Interviewer: The target is the carbohydrate diacid transcriptional activator CdaR from Haploplasma axanthum, possibly a single domain of it: MQFIYFEMKTKINEYSNIIIEIFSQAIDIDNYLINDYNMIIFFNYSTGGIKELVESLASDIYSKFLVYESINYKNKEELEQALKIFLKVKDKLAYNKVYLDNKIFLSEISEVTEDVKKLVLSEYYKDKEMYKTIKIFLENNQNASNASKELFLHRNTLNQRLDKFQVITGFNVKNFIDGYLIYQIVK

The starting nanobody, numbered sequentially along its chain, is: QVQLQQSGGGLVQAGGSLRLSCAASGRTFSDYSMGWFRQAPGKEREFVGGINWSGSFTTYADSVRGRFTISRDDAKATVYLQMNSLKPEDTAVYYCATFKYDYVGVSESFYDIWGQGTQVTVSS

Co-folded model of the target and the binder:
């Protein structure tokens, strides 16, 4: 289950029906919360294409806004915890930007606090074994053979850990940019 | 814990007006956003409108927009639903409910504490 956070400089209630209509082209909206300048949309399923719909919305509304798409959470409790953290840190984001994944969010947030690390790393926040695995992999120039030797792991075990990390967080540390971003918060 | 006591309602001719009240007991009324819901016979409960805890934001279902107005009086710990230009399709049991965040939720699943319900009947 996921959430999308949407915020405008102008009062949102004129546009709430349009926003819901546009996002329902890509997501199966479960419910939403709304206030003067922001909306939080909850969903369990996406067909993709959210980026194109957000670009269409910017064209139609002709107003500056901020959009954040969360990762997928396994239950309501984890989603609610992540939402509370996001609401605390959202003011560190540049306004008039679209953050449709945590790679963009992490690369552009003005300050990487422990709350930001918790939001990005999800269940792996302060996971000593995962931090060690990723750190050693990256310090071995993303060489799985050398990293698995240093970790005293079979290569298949190392690859399974990195794959699981990607499924949960969205970061592929075999990719240079993803690895660079994660290295800055696990080192 | 807060309790909600509803009042108002009754029978009215189409085109008429009614004012529903939802009074909270307890000291924490100003810490709650308030929602209004209704349930017609044989139908699911539906969102009517809501007001956030500061009173700065209200929103309404399309079916009632322009006819219904929500207000709050923190001194009396009461939220009101003013219903104007009533139609037979507005016939339902109306419920008020509390929400502990400064948002209006459009789903009944957001709301914790519910009033007992008030019947509104609009005759042709």
């Amino acid at each position: 289950m996921q959430f999308i956070y949407f915020e405008m400089k102008t009062k949102i209630n004129e546009y709430s029906n349009i926003i819901i209509e546009i996002f329902s082209q890509a997501i199966d909206i479960d419910n939403y919360l709304i206030n003067d300048y922001n909306m939080i949309i909850f969903f369990n399923y996406s067909t993709g294409g959210i980026k194109e719909l957000v670009e269409s919305l910017a064209s139609d509304i002709y107003s500056k806004f901020l959009v954040y798409e969360s990762i997928n959470y396994k239950n309501k409790e984890e989603l609610e915890q992540a939402l509370k953290i996001f609401l605390k840190v959202k003011d560190k984001l540049a306004y008039n930007k679209v953050y449709l994944d945590n790679k963009i969010f992490l690369s552009e947030i003005s300050e990487v606090t422990e709350d930001v690390k918790k939001l990005v790393l999800s269940e792996y926040y302060k996971d000593k074994e995962m931090y060690k695995t990723i750190k050693i992999f990256l310090e071995n120039n993303q060489n799985a053979s050398n990293a698995s030797k240093e970790l005293f792991l079979h290569r298949n075990t190392l690859n399974q850990r990195l794959d699981k990390f990607q499924v949960i967080t969205g970061f592929n540390v075999k990719n240079f940019i993803d690895g660079y971003l994660i290295y800055q918060i696990v080192k | 814990q807060v309790q909600l006591q509803q009042s108002g309602g009754g029978l009215v001719q189409a085109g008429g007006s009614l004012r529903l009240s939802c009074a909270a007991s307890g000291r924490t009324f100003s810490d709650y956003s308030m929602g209004w819901f209704r349930q017609a016979p044989g139908k699911e409960r539906e969102f009517v409108g809501g007001i956030n805890w500061s009173g700065s934001f209200t929103t309404y279902a399309d079916s009632v927009r322009g006819r219904f107005t929500i207000s709050r009086d923190d001194a009396k710990a009461t939220v009101y639903l003013q219903m104007n230009s009533l139609k037979p399709e507005d016939t339902a049991v109306y419920y008020c409910a509390t929400f502990k965040y400064d948002y209006v939720g459009v789903s009944e699943s957001f709301y914790d504490i519910w009033g007992q319900g008030t019947q509104v009947t609009v005759s042709s």

Designer: Every structure and binding outcome here is computed, and none comes from an assay.

Interviewer: Does Y103K, in the binder's CDR3, gain or lose affinity relative to the starting design, our baseline?

Designer: It is predicted to lose a great deal. Y103 lies against the target's L33, I34, N35, N38 and I40, and hydrogen bonds to N38. With lysine, no reliable binding arrangement emerges. A flexible, charged chain is probably a poor substitute for a ring on this partly hydrophobic patch.

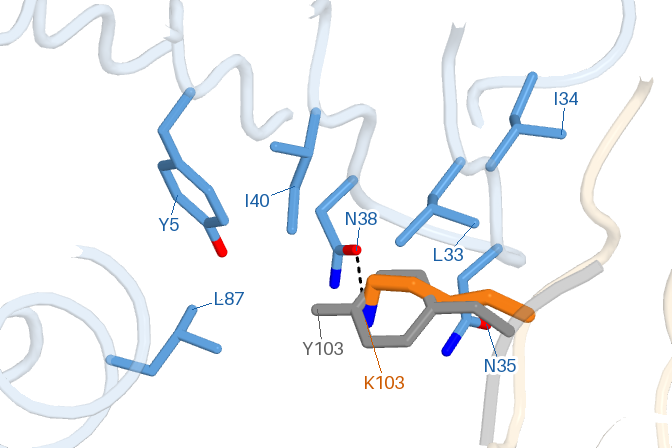
Y103K near target L33, I34, N35, N38 and I40, with the old side chain gray, the new one orange and target residues blue. Here and below, any dashes link polar atoms that lie close in one sampled model; the discussion ignores those that don't recur across predictions.

Interviewer: What would you anticipate from F57D/V104L/V106F?

Designer: A steep predicted decline. In the baseline, F57 in CDR2 rests on the target's N13, I34, N35 and D36. In CDR3, V104 shares a backbone hydrogen bond with target I34, and V106 contacts target Y32. The candidate has no dependable pose. Aspartate near D36 could be repelled, but the edits' effects can't be separated.

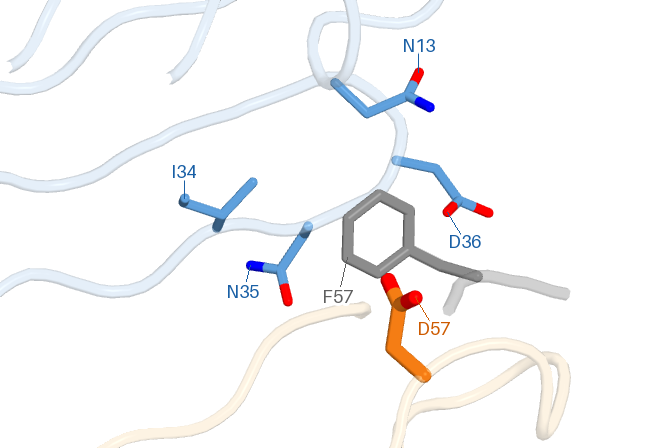
F57D beside target N13, I34, N35 and D36.

Interviewer: Does Y103F bind more tightly than the baseline?

Designer: Yes, it is predicted to, and it becomes the baseline. Phenylalanine gives up the hydrogen bond to the target's N38, keeps the ring's packing and adds contact with L87. I infer that the ring matters more than the hydroxyl, and that a nonpolar tip suits the nearby leucine.

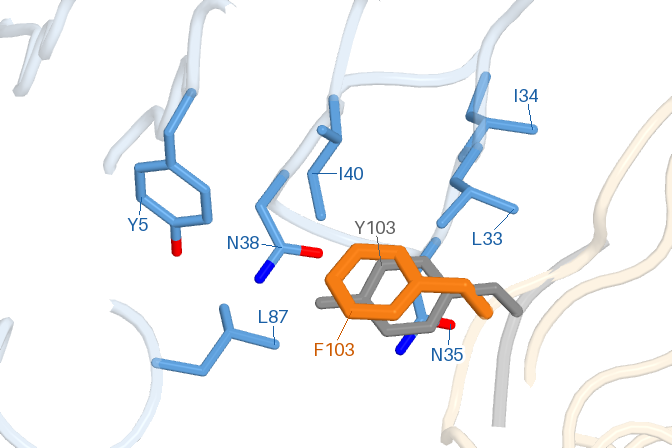
Y103F among target Y5, L33, I34, N35, N38, I40 and L87.

Interviewer: Could G105A cost the binder some grip?

Designer: Yes, the modelled grip loosens, so glycine stays. Either residue at this CDR3 position only grazes the target's Y32 and L33, so the contacts don't explain it. Glycine may allow a backbone shape that alanine disfavors.

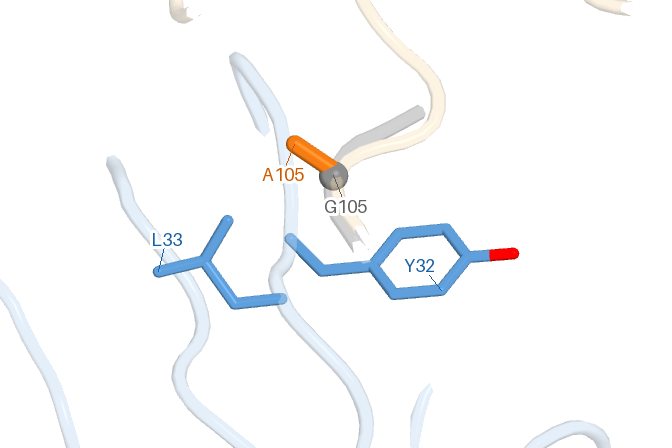
G105A next to target Y32 and L33.

Interviewer: After V104P, does the binder hold on more or less avidly?

Designer: Far less avidly, the prediction suggests, with no clear placement on the target. V104 pairs its backbone with I34, in a target strand. Proline lacks an amide hydrogen and restricts the backbone, and either feature could spoil that pairing.

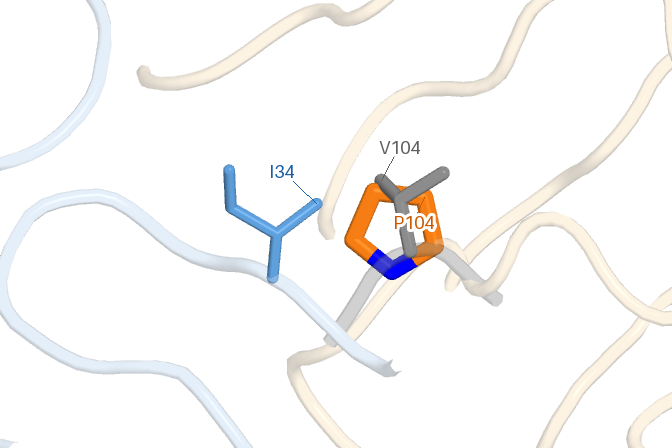
V104P near target I34, with the candidate laid onto the baseline's pose.

Interviewer: Does F57G gain or lose affinity?

Designer: It loses heavily in the prediction, and the pose becomes uncertain. Glycine removes the ring that covers the target's N13 and I34 through D36. Although that surface is mostly polar, it seems to need a substantial side chain against it.

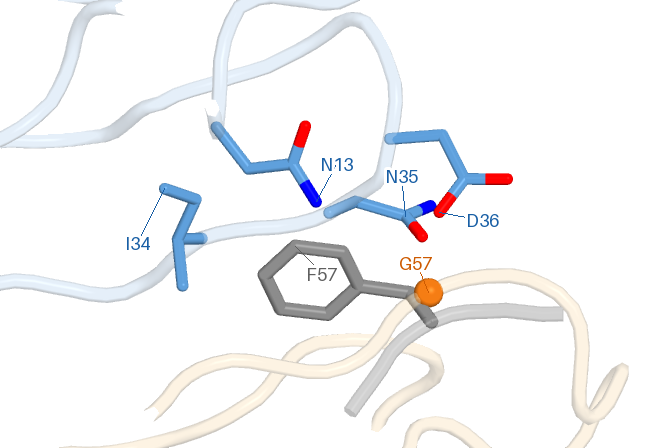
F57G beside target N13, I34, N35 and D36.

Interviewer: What outcome would you expect from F57E?

Designer: A large predicted decline, with no trustworthy pose. Glutamate restores some length but lacks phenylalanine's flat face, and it would bring negative charge near the target's D36. Since glycine also fares badly, lost packing may be reason enough.

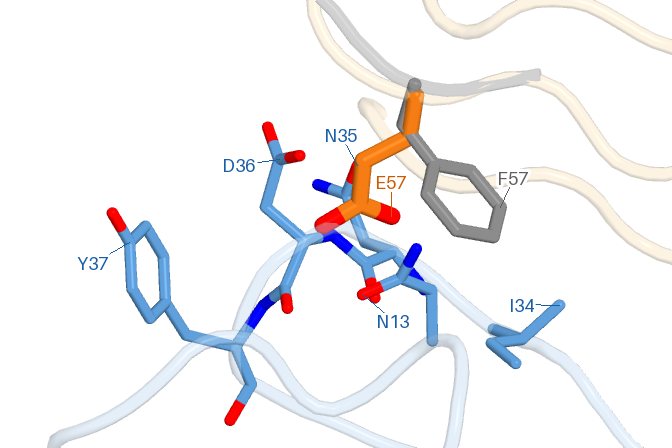
F57E near target N13, I34, N35, D36 and Y37, with the candidate laid onto the baseline's pose.

Interviewer: Is binding tighter with N52W/S56Y/V106Q?

Designer: No, it is computed to be much weaker. In CDR2, N52 and S56 hydrogen bond to the target's N35 and D36 respectively, while V106 in CDR3 leans on target Y32. The candidate finds no convincing fit. Large rings may crowd a site suited to small polar groups, though the glutamine could also contribute.

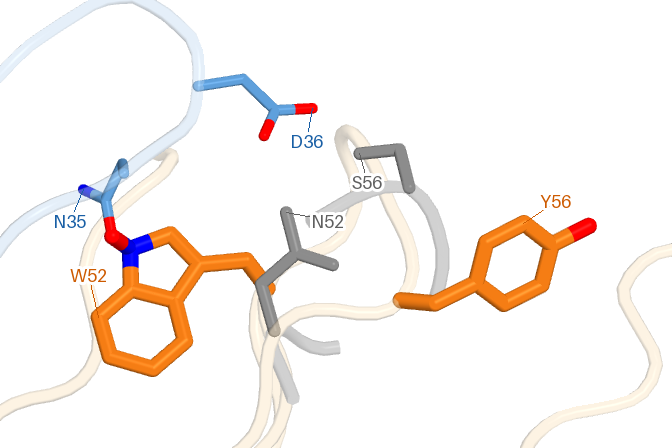
N52W and S56Y beside target N35 and D36.

Interviewer: Could W53R/F99N/Y101F loosen the grip?

Designer: No, the predicted grip tightens greatly, and this candidate becomes the baseline, retaining Y103F. In CDR3, Y101 only brushes the target's K84, whereas F101 nestles against L33 and the helical residues E80, L83, K84 and L87. Replacing F99 with asparagine gives up most of its contact with L33. Position 53, in CDR2, has no persistent target contact before or after.

Interviewer: Does anything change around those edits?

Designer: The binder's K100 gains a salt bridge to target E80, S109 gains a hydrogen bond to K76, and F103 reaches M39, while V106 loses its packing on Y32. Plausibly, a smaller residue at 99 lets a more hydrophobic ring at 101 settle between strand and helix. Because the edits arrive together, none can take the credit alone.

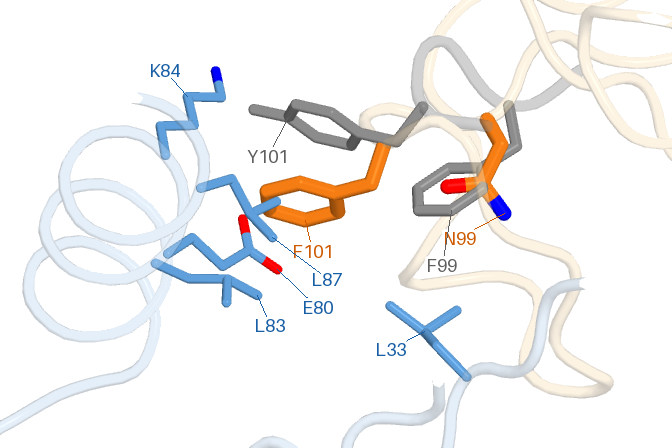
Y101F and F99N near target L33, E80, L83, K84 and L87.

Interviewer: Does K100Y/V104W/F110I, all in CDR3, bind more or less avidly?

Designer: Much less avidly, by the prediction. Tyrosine loses K100's salt bridge to the target's E80 and makes no steady contact instead. F110 covers target N31, Y32, L33 and F42, but isoleucine merely skims L33 and E80. W104 keeps the backbone bond to I34 and adds packing there. The pose shifts, however, and the binder's N52 and F57 stop packing against N35, as does F101 against L33. Losing the charge pair and the ring at 110 probably matters, though neither loss is isolated.

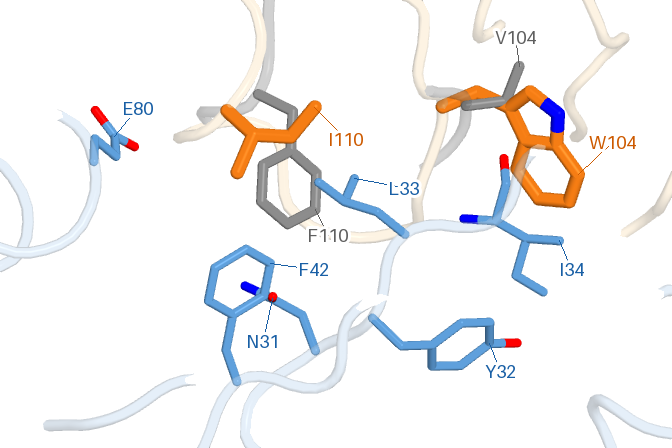
F110I and V104W with target N31, Y32, L33, I34, F42 and E80.

Interviewer: Is affinity gained or lost with S56W/V104W/F110L?

Designer: Lost, by a wide predicted margin, and no pose can be trusted. This candidate keeps K100, so the salt-bridging residue alone isn't enough. Tryptophans replace both the serine that bonds to target D36 and the valine paired with I34, while leucine replaces the ring against Y32 and F42. Crowding or lost packing could each be responsible.

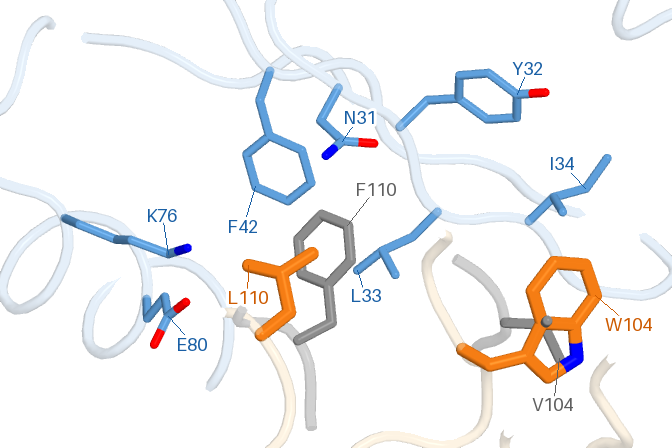
F110L and V104W near target N31, Y32, L33, I34, F42, K76 and E80, with the candidate laid onto the baseline's pose.

Interviewer: What would you anticipate for S56H/V104L/V106T?

Designer: A sharp decline in predicted binding, without a well-defined pose. V106 now only just reaches the target's N31, so there is little direct contact to lose. Histidine may not reproduce serine's bond to D36, and leucine favors an extended backbone less than valine does, which could weaken the pairing with I34. Those remain guesses, since the edits come together.

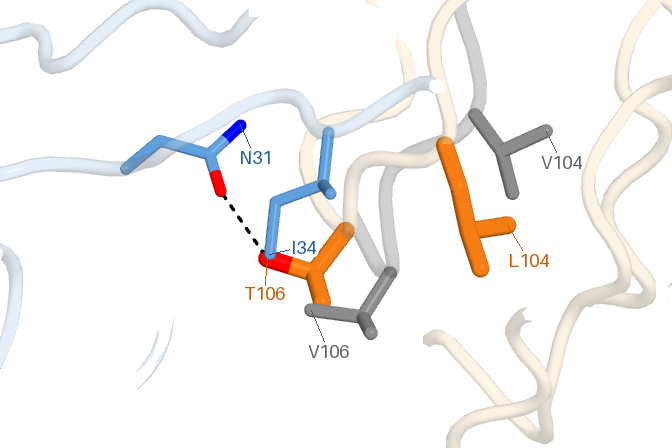
V104L and V106T near target N31 and I34.

Interviewer: Does N99Y bind more tightly than the baseline?

Designer: No, binding is predicted to be weaker, so asparagine stays. Tyrosine packs against the target's L33, which N99 hardly reaches. But the binder's F101 loses its own contact with L33, and S109 loses its bond to K76. Rings at 99 and 101 seem to compete for the same leucine, which also fits the earlier design with F99, where Y101 scarcely meets the target.

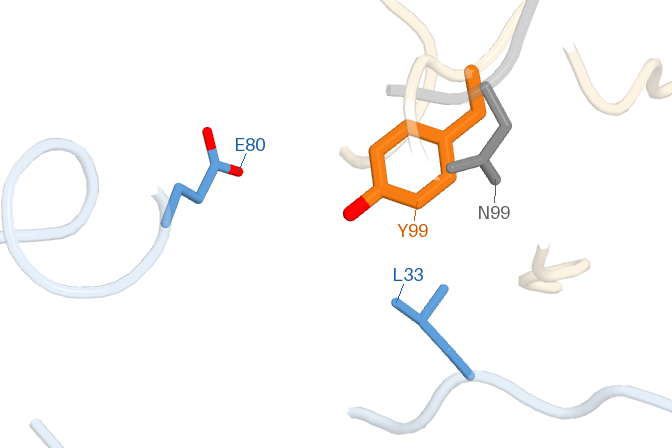
N99Y near target L33 and E80.

Interviewer: Could F57I cost some grip?

Designer: Yes, the computed grip loosens, and the baseline stands. Isoleucine still meets the target's N13, N35 and D36 but misses I34. The binder's N52 also loses packing on N35, and F103 on M39. Hydrophobic bulk apparently preserves a pose where glycine and glutamate don't, but the broad ring covers this surface better.

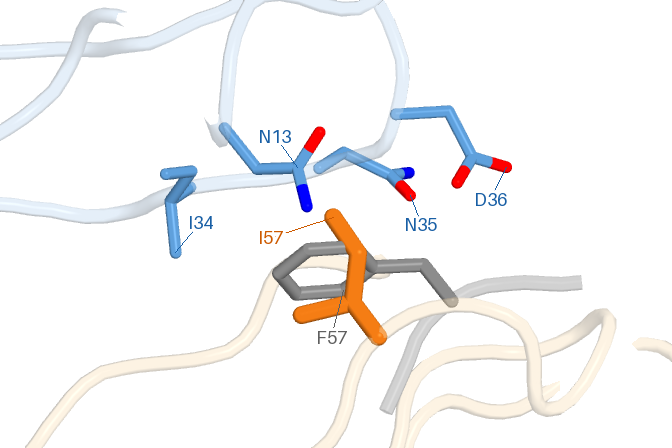
F57I beside target N13, I34, N35 and D36.

Interviewer: After F103W, is binding more or less avid?

Designer: Far less avid, according to the prediction. Tryptophan keeps most of phenylalanine's neighbors and reaches the target's Y5, but loses M39. Elsewhere, V106 regains target Y32, while N52 loses packing on N35 and S109 its bond to K76. The larger ring may nudge the binder out of its best fit, though these modest changes don't fully explain so large a drop.

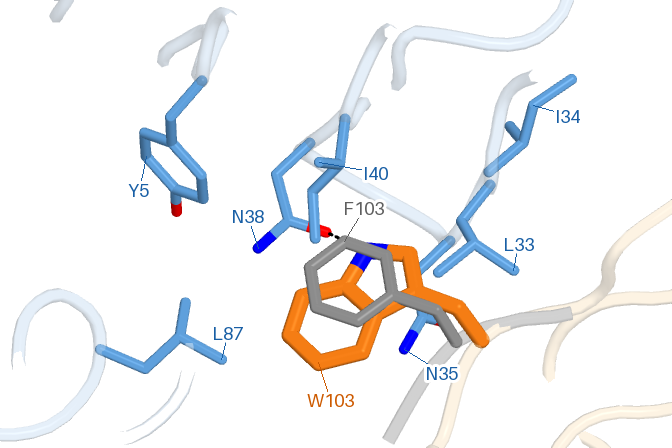
F103W among target Y5, L33, I34, N35, N38, I40 and L87.

Interviewer: Which design is best overall?

Designer: The one carrying W53R/F99N/Y101F/Y103F. It is predicted to bind far better than the start, with a confidently modelled interface: QVQLQQSGGGLVQAGGSLRLSCAASGRTFSDYSMGWFRQAPGKEREFVGGINRSGSFTTYADSVRGRFTISRDDAKATVYLQMNSLKPEDTAVYYCATNKFDFVGVSESFYDIWGQGTQVTVSS

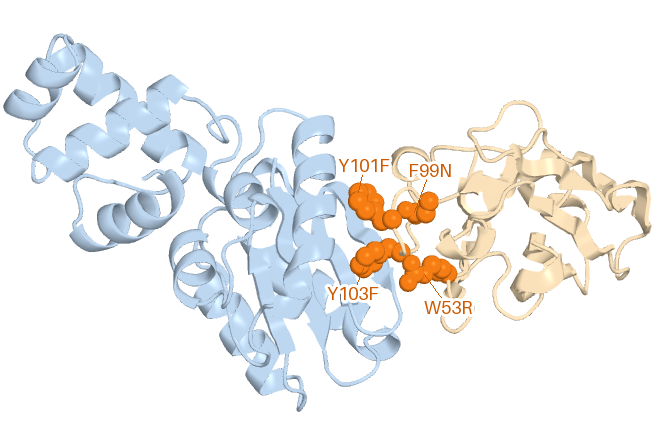
The final complex, with the target pale blue, the binder pale orange and side chains that differ from the start as orange spheres.

Interviewer: What does this target want from a binder?

Designer: The predictions favor phenylalanines around the target's strand from N31 to N35. The binder's F103 covers L33 through N35 and reaches I40 and L87, F101 bridges L33 and the helix from E80 to L87, F110 lies against Y32 and F42, and F57 spans N13 and I34 through D36. Single edits support phenylalanine at 57 and 103, while the evidence at 101 and 110 comes from combined edits.

The favored design also keeps backbone hydrogen bonds from D102 to target N35 and from V104 to I34, with glycine at 105 and a small residue at 99. Polar side chains complete the interface: N52 and S56 at target N35 and D36, S107 at N31, S109 at K76, and K100 opposite E80.

The predictions argue against lysine or tryptophan at 103, smaller or acidic residues at 57, proline at 104, alanine at 105 and tyrosine at 99. Bulkier residues at 52, 56 and 104, and aliphatic ones at 110, also look unfavorable, though they appear only in combinations.